# Side-chain requirements of a minibinder against bacterial superoxide dismutase

A loop tryptophan, flanked by helices bearing tyrosines and charged residues, distinguishes this site on the target, a bacterial superoxide dismutase. The binder is a helical miniprotein of 64 residues. All structures and binding effects described here are computed, and none has been measured.

Target sequence: MKRRKFIYSLGAISALSYINPLANNLTKLTNNNNRRNLTMGKFELPALPYEYDALEPHIDKMTMEIHLTKHHNAYVTKLNGAVEGNDLEGKALEDMFGNISSLPGAVRNNGGGHFNHSLFWNIMKKNGGGTPDGALSDAINAAFGSFDTFKSNFGDAAATRFGSGWAWLIKQDGKLLVTSTPNQDNPLMDVADEKGTPILGLDVWEHAYYLKYQNRRPEYIEHWWNVINWQEVAKRFSEAK

Starting binder: MTPEEQLRKALEELHEEMVAIVKALDEATTEEEKEAYKNEFFDVAEEREEVQFELRDVIEEEAQ

Here is the predicted structure of the unmutated complex.
């Protein structure tokens, strides 16, 4: 794919190209092609753990298919390109987030995008929803007073994230906290307002919901509660520090 | 216009394109037309995302 024009440039083409002077990383991406021609990229697109229509009617099949195969795949491709041939090559993605502010923007954008979406697919499932139990339920009650208050706080964070970004439930110093991040930032990053281990996340970029819900982000949020995989969230809670 | 103002205008124009595509999708009568509009929607959404990243970079540079 010839840069689908991230950085792109010319003529009577789409709006993608008209500010291309800021995009100078194309040349770097092509310099090391020979060293990689027999190997897969360092980062890989994960398999979706369910069928593309598994989250219907809450998240439509077309959105799930394109969100994974086009948007998430682009993050992986661009991330591999951004680390190729430099001192980030071979590093684990999570080891980059603590000083993301000193790394190239392409690593922040595409590393964040890859991490965030990898979490997102796994914390949803066919016939999800309901309420958590056990230690996760206890932690939610301790932090928020009740599950209903937690839902309200999380929904508010998701609804009021102006522009595009993510809402999060994070574990911070053994306690749960609701926060949000812009763009493809996440709470593991040094740039995040609240830092901690994300255990639940909701994508509020327009590509996640606009085809079905248009400007009705609150309706998307309300439907999303029906697809949460609370077992996976509880597992992430027990593993988080 | 400043770079920030140009990027904000581009985001607004791309949003208007997304609105127009959803209207066209609502009026489409064949599955082939509907599929074409759905794909166009996601192409524009991806373009808007790249502009959003550039806007952040401009804002953060100005804040330094």

Each variant is made from, and compared with, the best design so far, called the reference. The starting binder is the first reference.

1. F42Y/E49Y alters the binder's second helix, where F42 rests against target M62, T63, I66, H207 and L211, and E49 hydrogen-bonds to target Y75 and touches W205. On this prediction, the pair would make binding much weaker. The variant cannot be placed reliably, so contacts offer no explanation.

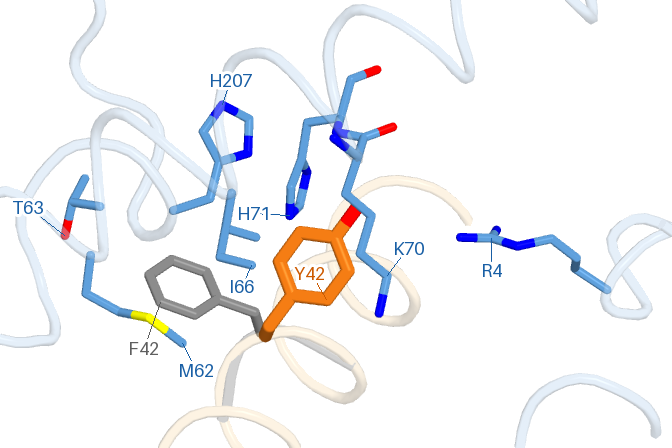
F42Y overlaid on the reference pose near target M62, I66 and H207, with the old side chain gray, the new one orange and target residues blue. The close-ups each come from a single predicted structure, whose polar contacts are dashed; the description keeps to bonds found in a majority of the models.

2. F42L/F53Q replaces both F42 and binder F53, which lies against target N109, N183, Q184 and W205. When introduced, these replacements greatly impair predicted binding. The binder shifts, L42 keeps only I66, and Q53 merely grazes N183. The smaller side chains probably cannot cover the surface that the rings did.

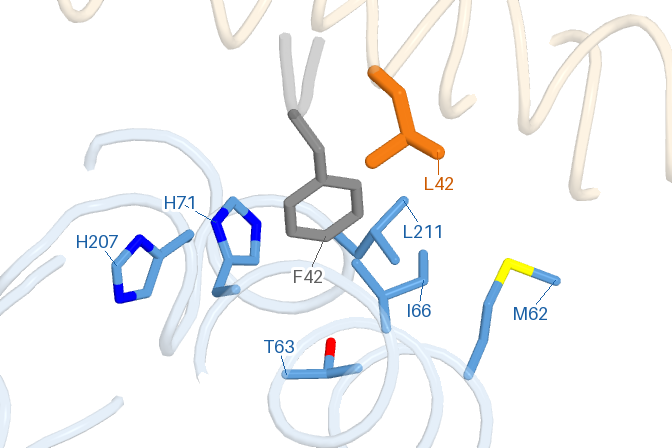
F42L with target M62, I66, H207 and L211.

3. A10Y/E54W places an aromatic residue on each binder helix, at positions lacking steady target contact. Given this pair, the model expects essentially unaltered binding, and the reference stands. Y10 reaches target R3 and F6, and W54 meets target L10. These gains may be offset as the pose shifts and binder F42 leaves T63 and L211.

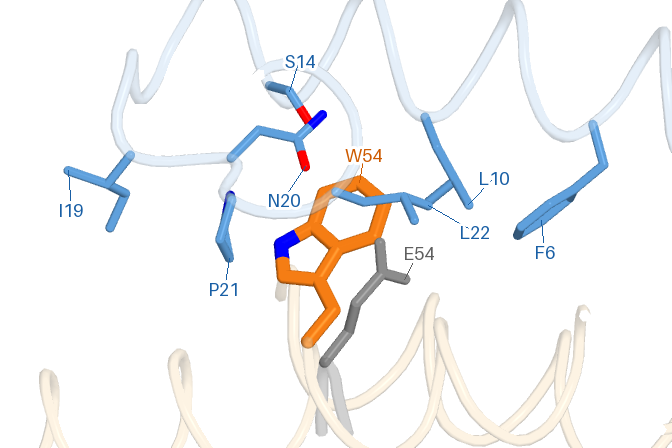
E54W with target F6, L10 and S14.

4. E47R/F53M changes binder E47, which only brushes target L16, and the ring beside target N109 and W205. In their presence, modelled binding appears diminished. R47 finds no steady partner, while M53 keeps N109 and Q184 but loses N183 and W205, suggesting that a flexible chain substitutes poorly for a flat ring.

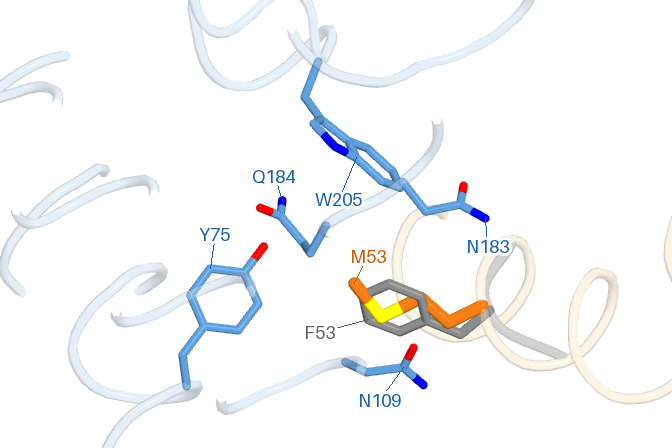
F53M with target N109, N183, Q184 and W205.

5. K38Q/E49Y replaces binder K38, which lies along target M62 and L211, and the glutamate bonded to target Y75. Modelling suggests a large loss of affinity. In a shifted pose, Q38 touches M62 and I66, while Y49 stays against Y75 and W205 but hydrogen-bonds to the target N109 backbone instead. Both variants containing E49Y fare badly, so tyrosine may be too bulky here, although neither isolates it.

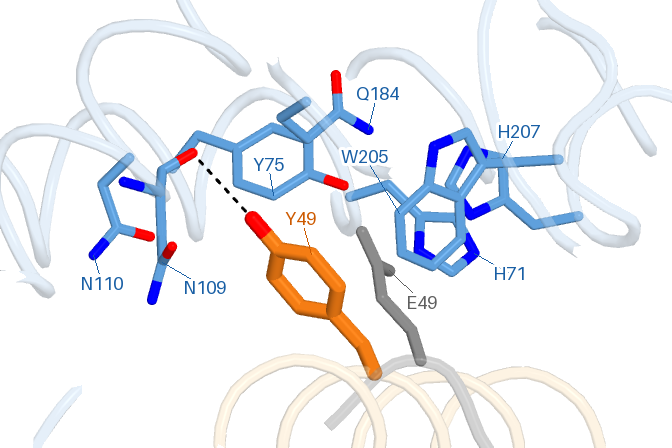
E49Y with target H71, Y75, N109 and W205.

6. E54A/R56Q changes the uninvolved binder E54 along with R56, which hydrogen-bonds to target N109 and leans on the like-charged R108. On this prediction, binding would be about the same, and neither replacement is kept. A54 remains free, and Q56 only skims its neighbours. Relief of charge repulsion may balance the lost contacts.

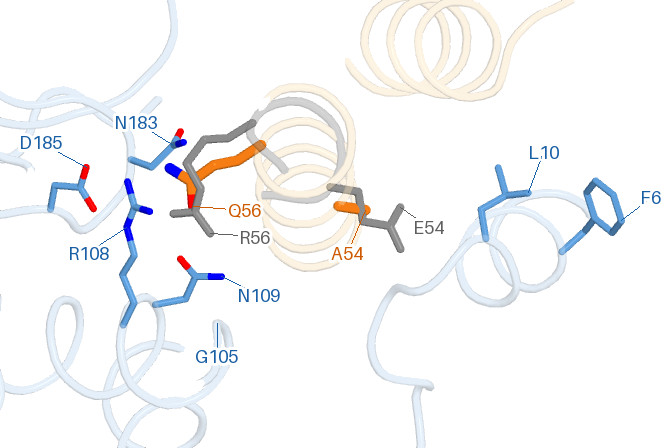
R56Q and E54A with target F6, L10, R108 and N109.

7. Q52R/F53I replaces adjacent binder residues that both touch target W205. When introduced, they severely impair predicted binding. R52 retains W205 and adds target G163, but I53 loses Q184 and W205, and binder R56 gives up its bond to N109 as the pose moves. Loss of the ring is again a plausible cause.

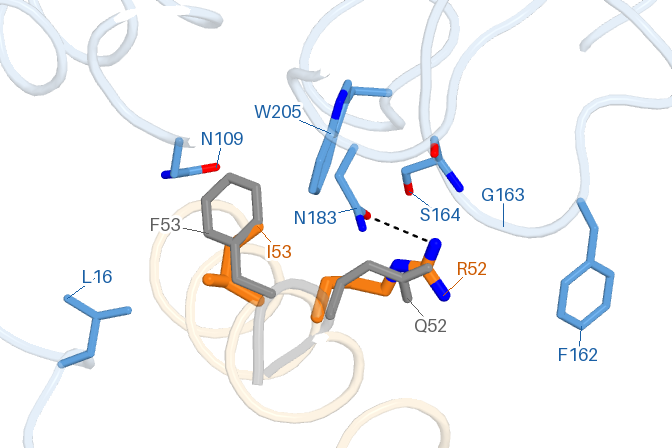
F53I and Q52R with target N109, G163, N183 and W205.

8. E50R/E54V changes binder E50, which forms a salt bridge with target K78, and the noncontacting E54. Given these replacements, the model expects diminished binding. V54 has no steady partner, whereas R50 sets a positive charge near K78 and the binder shifts. Turning attraction into repulsion is the likely cost.

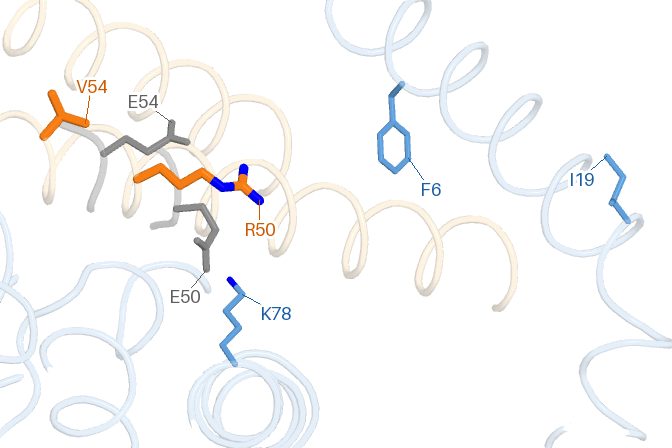
E50R and E54V with target F6, I19 and K78.

9. E47F/R56F puts phenylalanines at the binder positions beside target L16 and target R108 and N109. In their presence, modelled binding appears greatly diminished. F47 meets target L22, and F56 lies against R108, P182 and N183 without the N109 hydrogen bond. The rings may draw the binder into a poorer pose, but their effects cannot be separated.

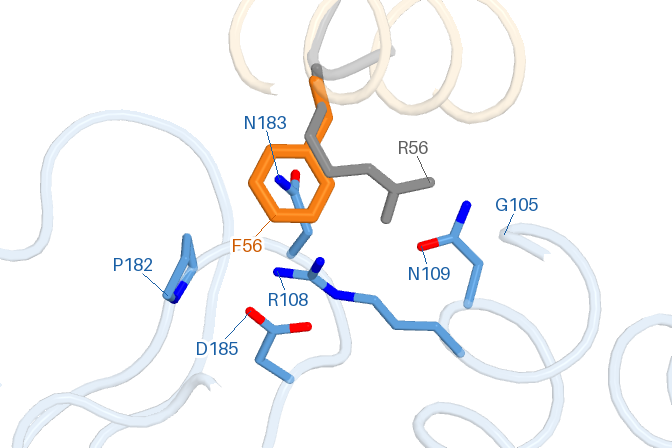
R56F with target R108, N109, P182 and N183.

10. K38M/F53I replaces the binder lysine on target M62 and L211 and the ring spanning N109, N183, Q184 and W205. Modelling suggests that the binder loses affinity. The pose shifts, with M38 on M62 and I66 and I53 on N109 alone. Every variant lacking F53 has fallen behind, whatever the accompanying replacement, which implicates the ring.

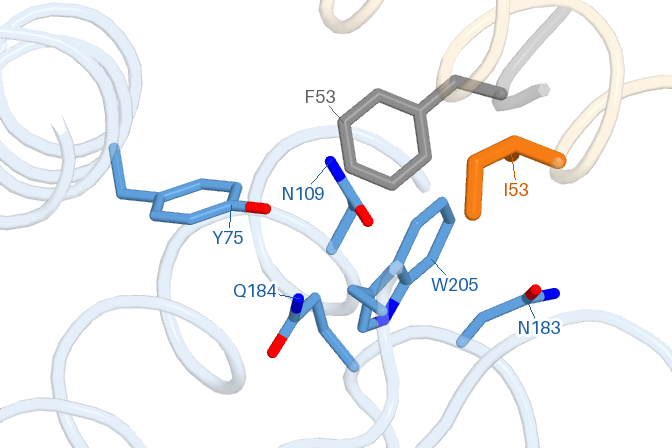
F53I with target N109, N183, Q184 and W205.

11. E35W/Q52H changes binder E35, which touches target M62, and Q52, which touches target W205. On this prediction, the pair would make binding stronger, and the variant becomes the reference. W35 covers M62 and E65, H52 stays on W205, and binder H15 gains a hydrogen bond to target E206, although M18 leaves E206 and F53 leaves W205. Broader aromatic packing at either new residue could explain the gain.

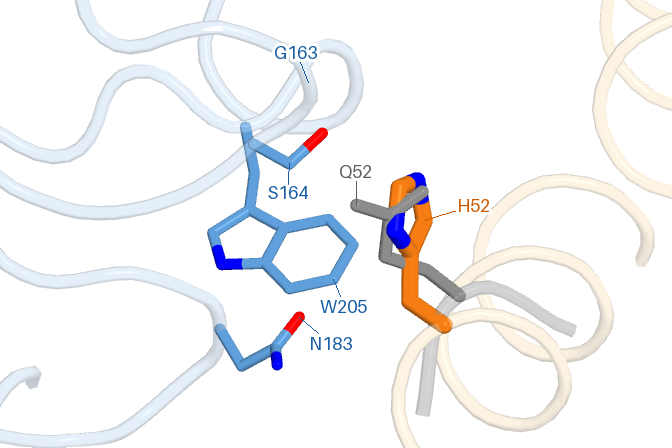
Q52H with target G163, S164, N183 and W205.

12. F41T/E50I replaces binder F41, which sits against target Y210 and L211, and the glutamate paired with target K78. When introduced into the new reference, these replacements greatly impair predicted binding. No dependable pose emerges, so the cause can only be surmised: a hydrophobic contact and a salt bridge are disturbed together.

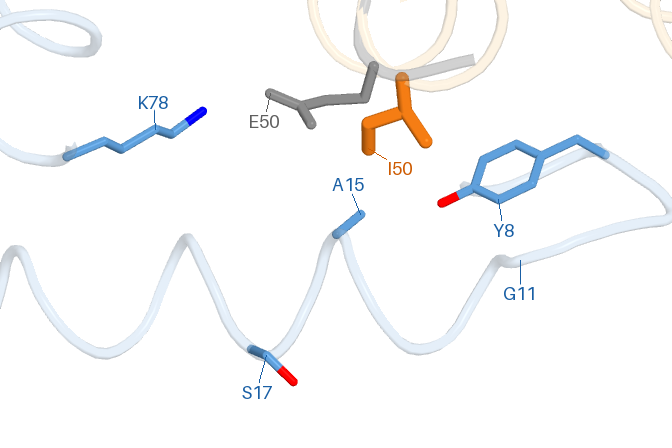
E50I with target Y8, A15, S17 and K78.

13. R48Q/R56Q neutralises two binder arginines, the first paired with target E206 and the second beside R108 and N109. Given both, the model expects binding to be little altered, and the reference stands. Q48 hydrogen-bonds to E206 and Q56 to target N183, so neutral polar contacts seem adequate.

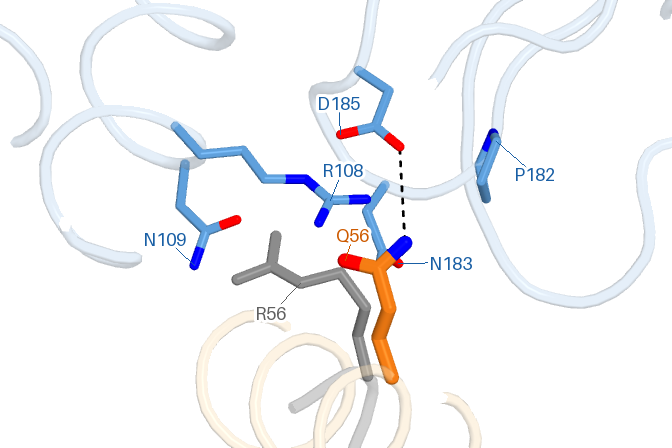
R56Q with target R108, N109 and N183.

14. E17R/V51A changes binder E17, which touches target R3, and V51, which has no steady partner. In their presence, modelled binding appears unaffected, and neither is kept. Neither new side chain holds a target contact, suggesting that the one with R3 contributes little.

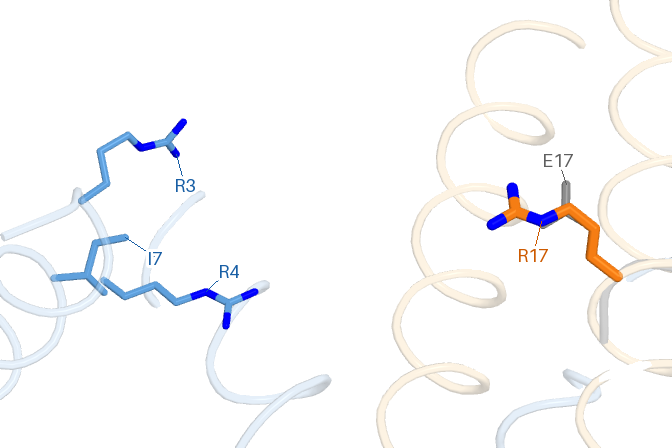
E17R with target R3, R4 and I7.

15. K38G/N39Y replaces binder K38, on target M62 and L211, and N39, which scarcely reaches target I66 and K70. Modelling suggests that the binder gains affinity, and this variant becomes the reference. G38 makes only faint contact, while Y39 settles against I66 and K70. The pose shifts, costing binder R48 its salt bridge and F42 its contact with T63. The tyrosine may supply packing while glycine makes room, but neither is tested alone.

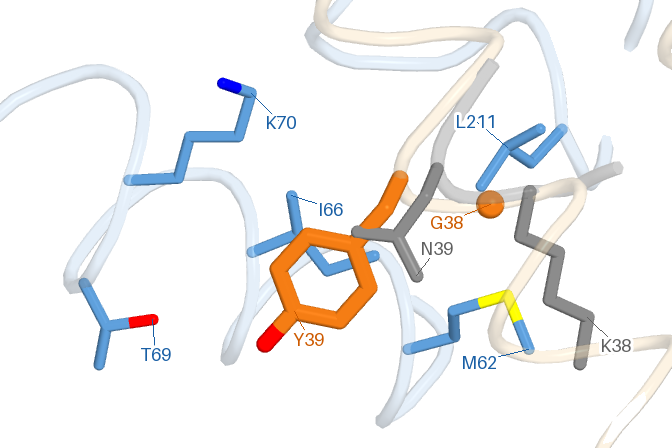
N39Y and K38G with target M62, I66, K70 and L211.

16. D43E/H52Q lengthens the binder aspartate paired with target K70 and restores glutamine against W205. On this prediction, binding would be scarcely different, so the reference is retained. E43 trades the salt bridge for contact with target R3, and Q52 still touches W205. This hints that W35 mattered more than H52 in variant 11, though the accompanying changes leave doubt.

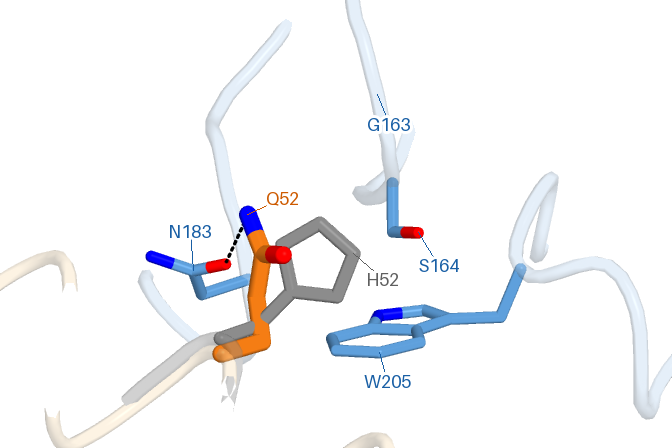
H52Q with target G163, S164, N183 and W205.

The best design is variant 15, which carries E35W/K38G/N39Y/Q52H. Its interface is modelled with confidence, and it is predicted to bind far better than the starting binder.

Final binder: MTPEEQLRKALEELHEEMVAIVKALDEATTEEEKWAYGYEFFDVAEEREEVHFELRDVIEEEAQ

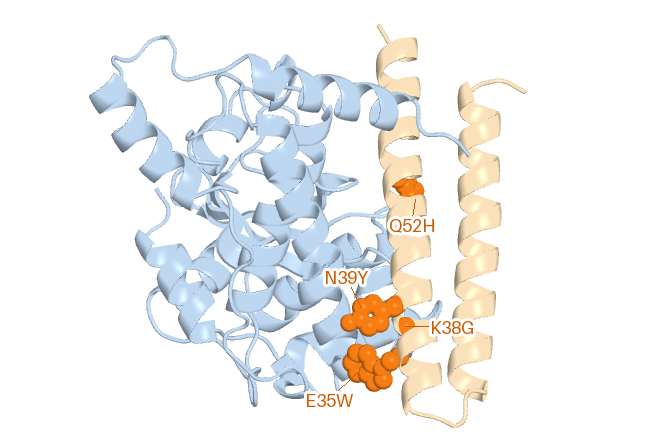
The final complex, with the target pale blue, the binder pale orange and side chains that differ from the start as orange spheres.

The predictions favor an aromatic face along the binder's second helix: W35 and Y39 over the target helix bearing M62, I66 and K70; F41 against Y210 and L211; F42 among I66, H71 and H207; and F53 against N109, N183 and Q184. The first helix adds V19 and V22 on target Y210 and a hydrogen bond from H15 to E206. Glutamate is favored at binder position 49, bonding to target H71, Y75 and Q184, and at 50, joining E46 opposite target K78.

Binder position 52 accepts histidine or glutamine against W205, positions 48 and 56 tolerate glutamine, and 38 can be glycine alongside Y39. Because replacements came in pairs, these preferences remain inferences. The predictions argue against replacing F41, F42 or F53, placing tyrosine at 49, removing the acid at 50, or introducing phenylalanines at 47 and 56 together, and they show no net benefit from reaching toward the target's N-terminal segment.